The target is biphenyl 2,3-dioxygenase from Bacteria, and the binder is a nanobody.

Target sequence: MSEFIKVATLDEIPLNARKLIEVEGFEIALFNLDGEIYAIENICTHDGGPLGEGTIVNGHEVECPRHGARFDIRTGAALCLPAFEPTNSYAVRVEGQDVLMESPV

Starting binder sequence: QVQLQESGGGLVQPGGSLRLSCAASGTTVDGNSLGWYRQAPGKERELVASIFGYDRIKYAESVEGRFTISRDNVKNTLYLQMNSLKPEDTAMYYCRDYIKRSWGQGTQVTVSS

Modelled complex:
Amino acid sequence: MSEFIKVATLDEIPLNARKLIEVEGFEIALFNLDGEIYAIENICTHDGGPLGEGTIVNGHEVECPRHGARFDIRTGAALCLPAFEPTNSYAVRVEGQDVLMESPV
Amino acid sequence: QVQLQESGGGLVQPGGSLRLSCAASGTTVDGNSLGWYRQAPGKERELVASIFGYDRIKYAESVEGRFTISRDNVKNTLYLQMNSLKPEDTAMYYCRDYIKRSWGQGTQVTVSS
């Protein structure tokens, strides 16, 4: 069973917002997509760009601000060139007001 | 198969310098997202330095100004130049490939008189 750690509170991530955090030295972007919280690494796999700062498109995709590679926020999957590799995604649980994420280590 | 092999650790006096190397195979360092972590006995593994792609570099506050991350794309090797070493820098140092989710086996750095 993966260890889960508290990384945020729900009020820090309003509906359709994101929060950039650092967890054990890993840069993580948390997204609230219509009440569901998702976590991906803040790394575009094409060139290391700050993926979590990208535009949310199509309700569940984030577009890297550098060269427009799109990733599925829910899974980390790369959806178009120039990215080939998925970015890492992490399981999230919400317990009360606490947002818990699987440890990236 | 990704492999990361650290080297360059050792025993050094306070104020000294070391350069750590992380030789990579099965992955490339050019344009990749890589980092150095360290772990002292009884402590959690912590970030030392990261390079994300070509131009995003991040240092832990405790090492900023003393340590420099860099890479040699020809040798496919990541480096950590450690200057002004302190006893608090004593730890096992690990290389991380963020994209391939891989760790090296570590190299020991010991700073003591």

Both the structures and the effects on binding described here come from computer modelling, and none of them has been tested in the laboratory.

## Mutant 1: R101H

Should R101H be made in the starting design, our first parent sequence, recognition of the target is predicted to deteriorate severely. Binder residues are numbered by simply counting along the chain shown, and position 101 falls in CDR3, the third of the nanobody's variable loops. In the parent sequence, Arg101 hydrogen-bonds to the target's Asn88, a loop residue, and also packs against it. With histidine there, the model no longer settles on a confident placement of the binder, so there are no new contacts to compare. A likely reason is size: histidine is shorter than arginine and may not serve Asn88 as well. The change is dropped and the parent sequence stays as it is.

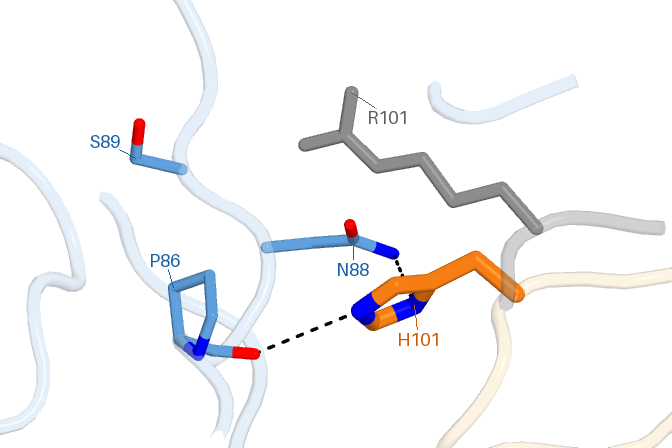
Close-up of R101H with target residues Pro86, Asn88 and Ser89; the old side chain is gray, the new one orange and the target blue. Dashes in these pictures mark polar contacts in a single prediction; only those that persist from model to model count as bonds in the text.

## Mutant 2: G53V

The interaction made by the G53V variant is predicted to lose a great deal of strength against the parent sequence. Gly53 sits in CDR2, the second variable loop, and has only marginal contact with the target's Asp47 and Gly48. On paper, then, there is little to lose. Yet with valine in place the modelled complex has no reliable arrangement. Glycine has no side chain, while valine adds a greasy, branched one, and the extra bulk is probably unwelcome so close to the target's loop. The lesson is that a residue can matter for the space it leaves free as well as for the contacts it makes. Gly53 is kept.

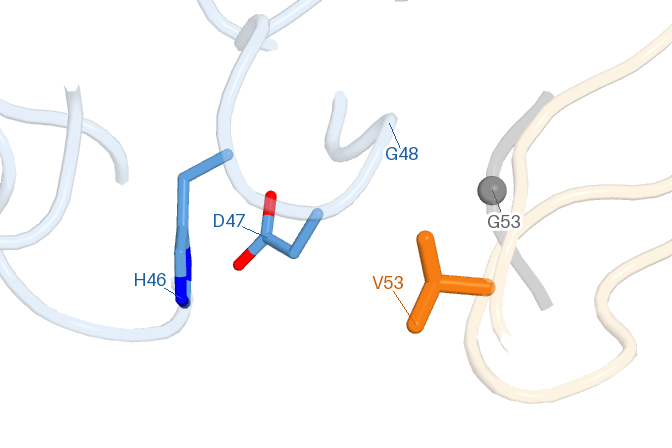
Close-up of G53V beside target residues His46, Asp47 and Gly48.

## Mutant 3: Y54K

For Y54K, the model expects binding to fall, though less drastically than for a change that costs the complex its confident pose. Tyr54 is the next residue along in CDR2, and it only grazes the target's Asp47. The new lysine does the same. We might have hoped that a positive charge near the negative Asp47 would help, but no salt bridge, meaning a pairing of opposite charges, appears in the model. Because the contact is equally slight before and after, the contacts do not explain the loss. The honest course is to record the result without a mechanism and carry the parent sequence forward unchanged.

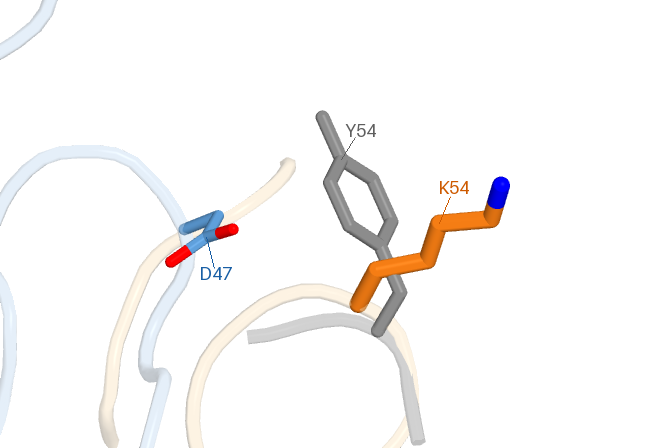
Close-up of Y54K with target residue Asp47.

## Mutant 4: R56N

Taken alone, the R56N variant may well bind the target far less tightly than the parent sequence, according to the prediction. Arg56, also in CDR2, is among the busiest residues of the binder. It forms a salt bridge with the target's Glu27, its side chain hydrogen-bonds to the backbone of Asn42 and Gly48, and it packs on Pro50. It does all this despite lying near the target's Arg66, which carries the same charge. With asparagine, the model finds no trustworthy pose. Asparagine is polar but shorter and uncharged, so it cannot make the salt bridge with Glu27, and that probably contributes to the loss. Arg56 remains.

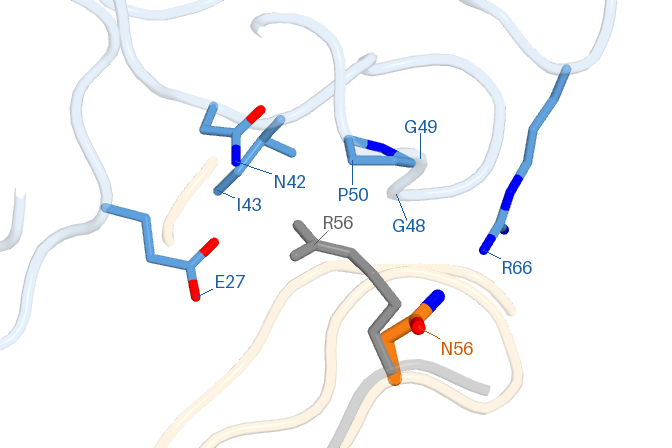
Close-up of R56N, with the variant laid onto the earlier design's pose, near target residues Glu27, Asn42, Ile43, Gly48, Gly49, Pro50 and Arg66.

## Mutant 5: Y98R

Should Y98R be made, recognition of the target is predicted to deteriorate severely. Tyr98 lies in CDR3 and packs on two of the target's hydrophobic residues, Phe26 and Ile43. The backbone of residue 98, rather than its side chain, also hydrogen-bonds to the target's Asn88. Once arginine replaces the tyrosine, the binder has no dependable position on the target. Swapping an aromatic ring for a charged chain plausibly suits this hydrophobic pair badly. The parent sequence keeps its tyrosine.

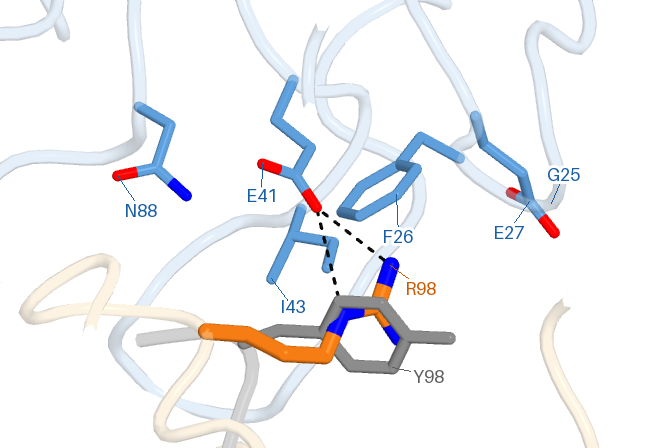
Close-up of Y98R with target residues Gly25, Phe26, Glu27, Glu41, Ile43 and Asn88.

## Mutant 6: K58N

The interaction made by the K58N variant is predicted to keep roughly the strength of the parent sequence. Lys58, towards the end of CDR2, forms salt bridges with two of the target's acidic residues, Glu22 and Glu27. Asparagine has no charge to offer, and only a hydrogen bond to Glu27 remains. Elsewhere, the binder's Arg56 gains a hydrogen bond to the backbone of the target's Gly49. That gain may offset part of what is lost, although the model does not prove such a trade. As there is no clear advantage, the change is not carried forward and Lys58 stays.

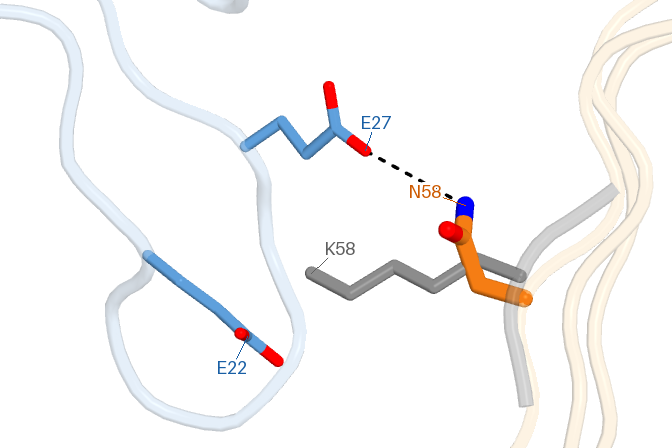
Close-up of K58N with target residues Glu22 and Glu27.

## Mutant 7: F52R

For F52R, the model expects binding to rise, and by a large margin. Phe52, in CDR2, packs on the target's Ile43 and Gly48. The new arginine still packs on Ile43, and adds a salt bridge with Glu27, packing against that same residue, and a hydrogen bond to the backbone of Gly25. The likely reason is charge: a positive side chain suits the acidic Glu27 in a way phenylalanine cannot.

The surroundings adjust too. The binder's Lys58 gives up its own salt bridge with Glu27, Tyr37 moves its hydrogen bond from the backbone of Gly25 to that of Glu24, Arg96 gains one to the backbone of Pro104, and Ile99 now packs on Ile43. The change is accepted, so the parent sequence from here on carries Arg52.

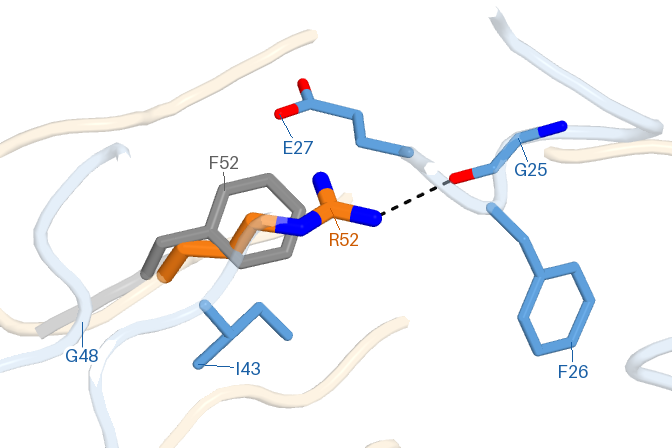
Close-up of F52R with target residues Gly25, Phe26, Glu27, Ile43 and Gly48.

## Mutant 8: S33H

Taken alone, the S33H variant may well bind the target far less tightly than the parent sequence, the model predicts. Ser33 is in CDR1, the first variable loop, where it packs on the target's Ile43. With histidine, the prediction offers no confident complex, so we cannot follow what becomes of that contact. Histidine is much larger than serine, and a plausible reading is that the site has little room for it. The parent sequence keeps Ser33 along with its new Arg52.

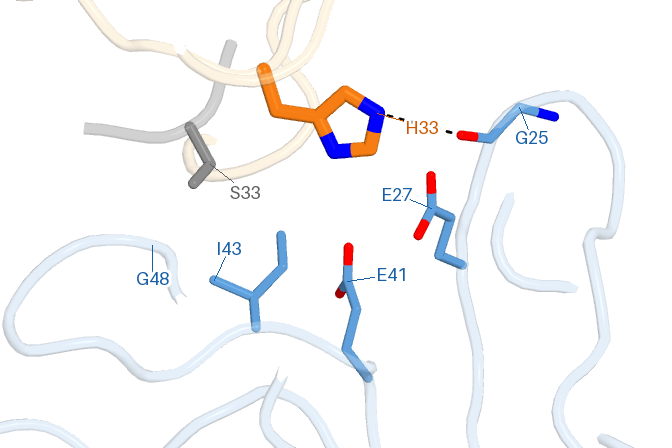
Close-up of S33H with target residues Gly25, Glu27, Glu41, Ile43 and Gly48.

## Mutant 9: R52I

Should R52I be made, recognition of the target is predicted to deteriorate severely. This mutant returns to position 52 and puts a hydrophobic residue where the arginine now stands. Isoleucine packs on the target's Ile43 and Gly48, much as the original phenylalanine does, but the salt bridge with Glu27 and the hydrogen bond to the backbone of Gly25 are gone.

Some neighbours compensate: the binder's Lys58 regains a salt bridge with Glu27, and Arg56 and Tyr37 pick up hydrogen bonds to the backbones of Gly49 and Gly25. Others lose out, with Arg96 letting go of the backbone of Pro104 and Ile99 losing both its packing on Ile43 and its backbone hydrogen bond to Asn88. The missing positive charge at position 52 is the probable main cause. Arg52 stays.

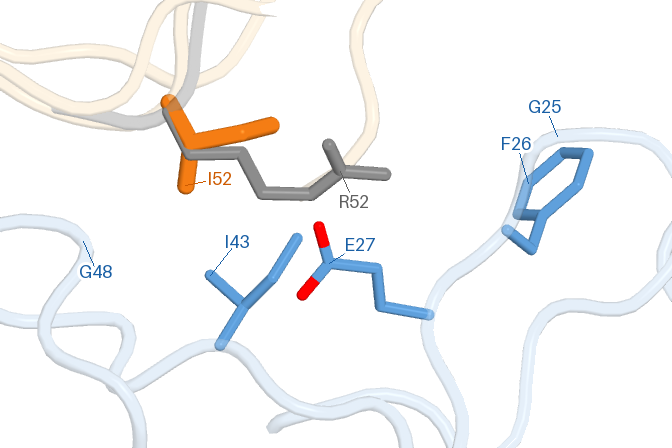
Close-up of R52I with target residues Gly25, Phe26, Glu27, Ile43 and Gly48.

## Mutant 10: R56Y

The interaction made by the R56Y variant is predicted to lose a great deal of strength against the parent sequence. In this parent sequence, Arg56 bridges to the target's Glu27, hydrogen-bonds to the backbone of Asn42 and Gly48, and packs on Gly49 and Pro50. Tyrosine is large and could in principle pack, but the model cannot place the resulting binder with confidence. Like the asparagine tried earlier, tyrosine lacks the positive charge that pairs with Glu27, which is the simplest explanation covering both mutants. Arg56 is retained.

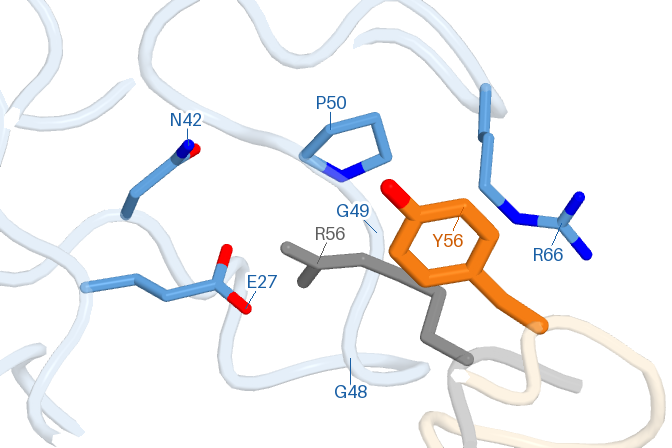
Close-up of R56Y with target residues Glu27, Asn42, Gly48, Gly49, Pro50 and Arg66.

## Mutant 11: D55N

For D55N, the model expects binding to fall steeply. Asp55, beside Arg56 in CDR2, forms a salt bridge with the target's Arg66. Asparagine is nearly the same size as aspartate but has no negative charge, so this is close to a pure test of charge. The variant has no well-defined pose in the model, and the loss of attraction to Arg66 is the likely reason. Here the target supplies the positive partner, the reverse of the situation at Glu27. The parent sequence keeps Asp55.

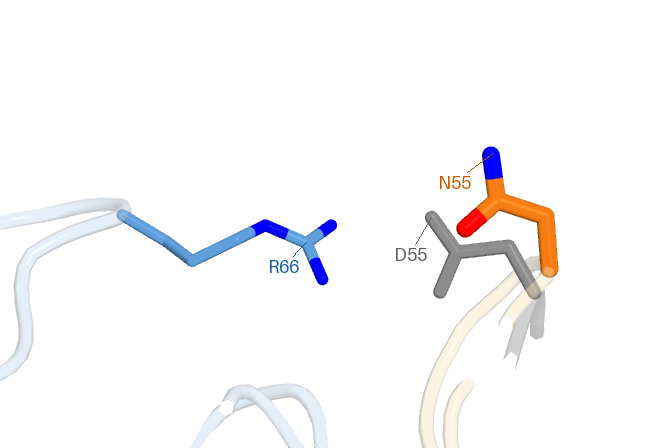
Close-up of D55N with target residue Arg66.

## Mutant 12: S33P

Taken alone, the S33P variant may well bind the target far less tightly than the parent sequence, by the model's estimate. The CDR1 serine that packs on the target's Ile43 is now replaced by proline, and again no convincing complex emerges. Proline is bulkier than serine and also more rigid, and either property could be to blame. Together with the histidine mutant, this result favors leaving the small serine alone, and the parent sequence does so.

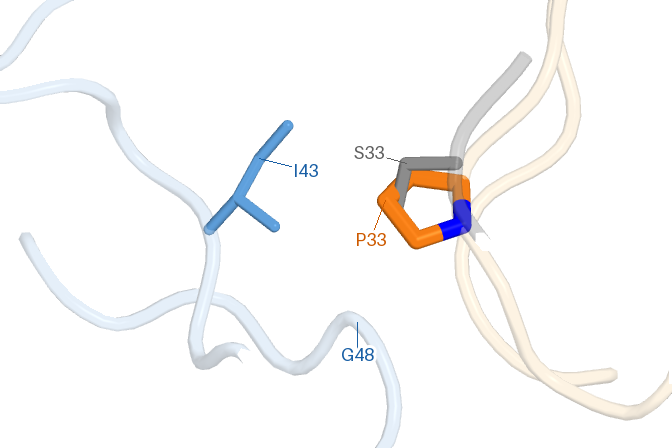
Close-up of S33P with target residues Ile43 and Gly48.

## Mutant 13: R96L

Should R96L be made, recognition of the target is predicted to improve. Arg96, in CDR3, packs on the target's Phe26 and hydrogen-bonds to the backbone of Pro104. Leucine gives up that hydrogen bond but keeps the packing on Phe26. Nearby, the binder's Tyr37 shifts its packing from Phe26 to Glu24. A plausible reason for the gain is polarity: leucine is hydrophobic, so it suits Phe26 without bringing a charge to the contact. The change is carried forward, and the parent sequence now has both Arg52 and Leu96.

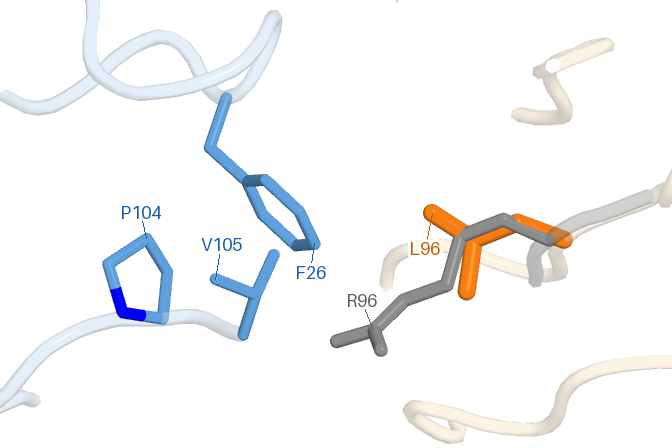
Close-up of R96L with target residues Phe26, Pro104 and Val105.

## Mutant 14: Y98R

The interaction made by the Y98R variant is predicted to lose a great deal of strength against the parent sequence. This is the same change as in mutant 5, now tried with Arg52 and Leu96 in place. Tyr98 still packs on the target's Phe26 and Ile43, and its backbone still hydrogen-bonds to Asn88. As before, arginine leaves the model without a pose it can trust. The altered surroundings do not rescue the charged side chain, which fits the idea that this spot calls for something hydrophobic. Tyr98 stays.

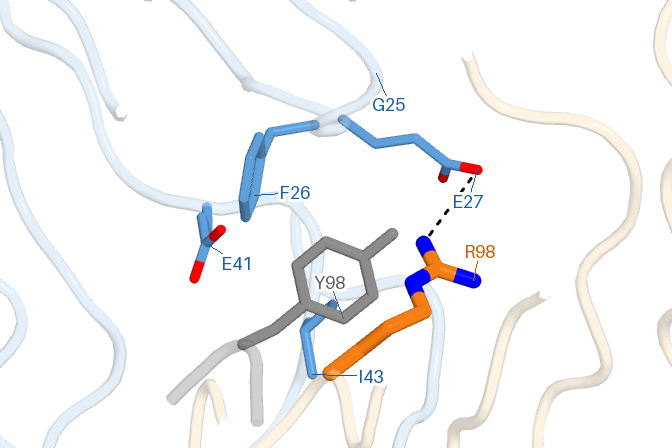
Close-up of Y98R with target residues Gly25, Phe26, Glu27, Glu41 and Ile43.

## Mutant 15: R52Q

For R52Q, the model expects binding to fall, a plain loss but a smaller one than with isoleucine. Glutamine is polar and fairly long, yet uncharged. It keeps the packing on the target's Ile43, but loses the salt bridge and packing with Glu27 and the hydrogen bond to the backbone of Gly25. The binder's Lys58 recovers a salt bridge with Glu27, while Tyr37 no longer packs on Glu24. Polarity alone therefore seems insufficient at position 52, and the positive charge appears to matter. The parent sequence holds on to Arg52.

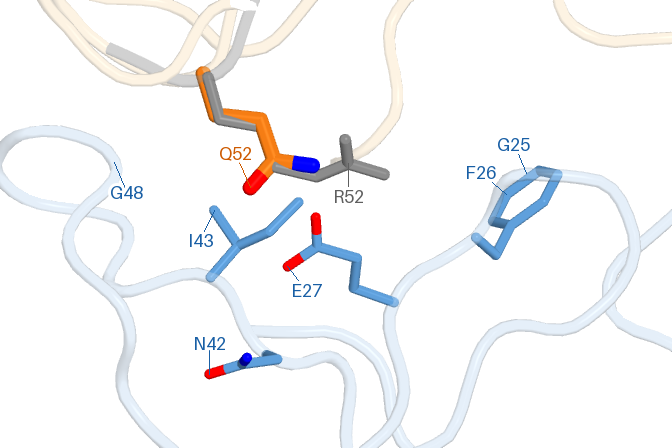
Close-up of R52Q with target residues Gly25, Phe26, Glu27, Asn42, Ile43 and Gly48.

## Mutant 16: S33H

Taken alone, the S33H variant may well bind the target far less tightly than the parent sequence, according to the prediction. This change, too, has been seen before, but Leu96 is now present and the outcome comes with a contact to examine: His33 packs on the target's Ile43, just as Ser33 does. The listed contacts therefore do not account for the loss. Histidine's greater size remains a possible cause, though nothing in the contacts confirms it. Ser33 is kept.

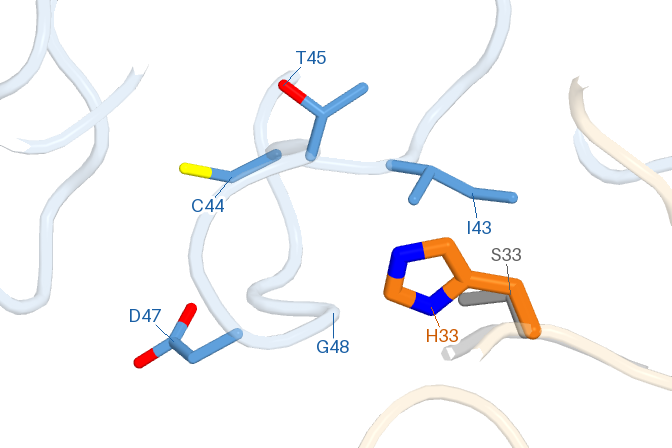
Close-up of S33H with target residues Ile43, Cys44, Thr45, Asp47 and Gly48.

## Mutant 17: K100Q

Should K100Q be made, recognition of the target is predicted to continue almost unaltered. Lys100, in CDR3, forms a salt bridge with the target's Glu85. Glutamine has no charge for that pairing, and in the model it makes no lasting contact with the target. The neighbours loosen as well: Ile99 stops packing on Glu85, and Arg101 stops packing on Asn88. That binding nevertheless holds suggests that the Glu85 salt bridge contributes little, a reminder that a contact seen in a model is not always one that counts. With no gain on offer, Lys100 stays.

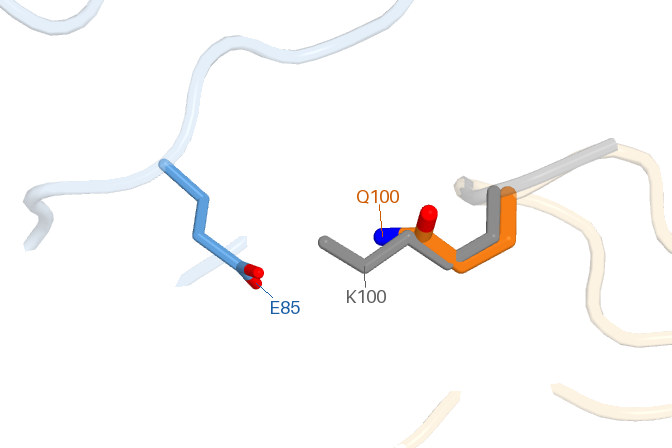
Close-up of K100Q with target residue Glu85.

## Mutant 18: Y98F

The interaction made by the Y98F variant is predicted to keep about the strength of the parent sequence. Phenylalanine is tyrosine without its hydroxyl group. It still packs on the target's Phe26 and Ile43, and the backbone hydrogen bond to Asn88 survives. Small losses appear nearby, where the binder's Tyr37 leaves Glu24 and Ile99 leaves Glu85. The aromatic ring, rather than the hydroxyl, is probably what matters here. The change brings no advantage and is not adopted.

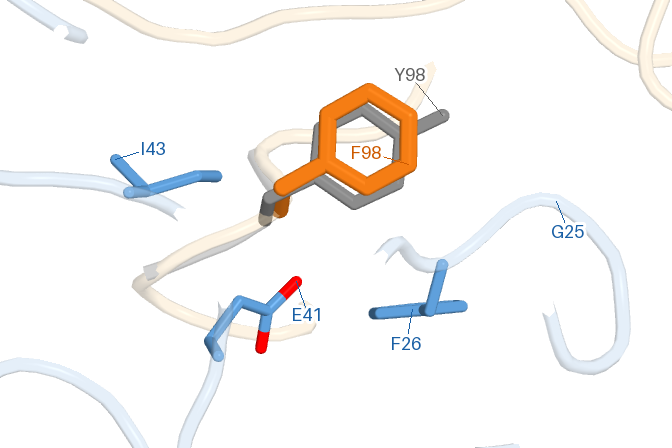
Close-up of Y98F with target residues Gly25, Phe26, Glu41 and Ile43.

## What this target wants from a binder

The best design overall is the parent sequence carrying F52R and R96L, and its binding is predicted to be far stronger than that of the starting design.

Final binder sequence: QVQLQESGGGLVQPGGSLRLSCAASGTTVDGNSLGWYRQAPGKERELVASIRGYDRIKYAESVEGRFTISRDNVKNTLYLQMNSLKPEDTAMYYCLDYIKRSWGQGTQVTVSS

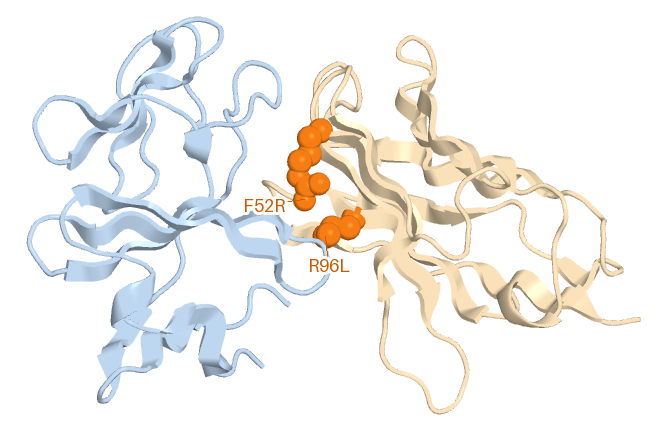
The whole final complex, with the target in pale blue, the binder in pale orange and the side chains that differ from the start as orange spheres.

The predictions favor matching charges in CDR2. Position 52 wants arginine, which reaches the target's Glu27; phenylalanine, isoleucine and glutamine all fare worse. Position 56 also wants arginine for Glu27 and the nearby loop, and position 55 wants aspartate for Arg66. Uncharged replacements at these sites are best avoided.

Around the target's Phe26 and Ile43, the predictions favor hydrophobic character. Position 98 accepts tyrosine or phenylalanine but not arginine, and position 96 does better with leucine than with arginine.

Some positions seem to need restraint. Serine at 33 and glycine at 53 are best left small, and Arg101 is best kept beside Asn88. Tyr54 is also better than lysine, for reasons the contacts do not reveal.

Other sites look forgiving. Lys100 can become glutamine at little predicted cost. Lys58 can become asparagine, though that was tried only before Arg52 arrived, so its tolerance in the final design is uncertain. Tyr37, Glu44, Leu47 and Ile99 also lie at the interface but were never changed, so their importance remains an open question.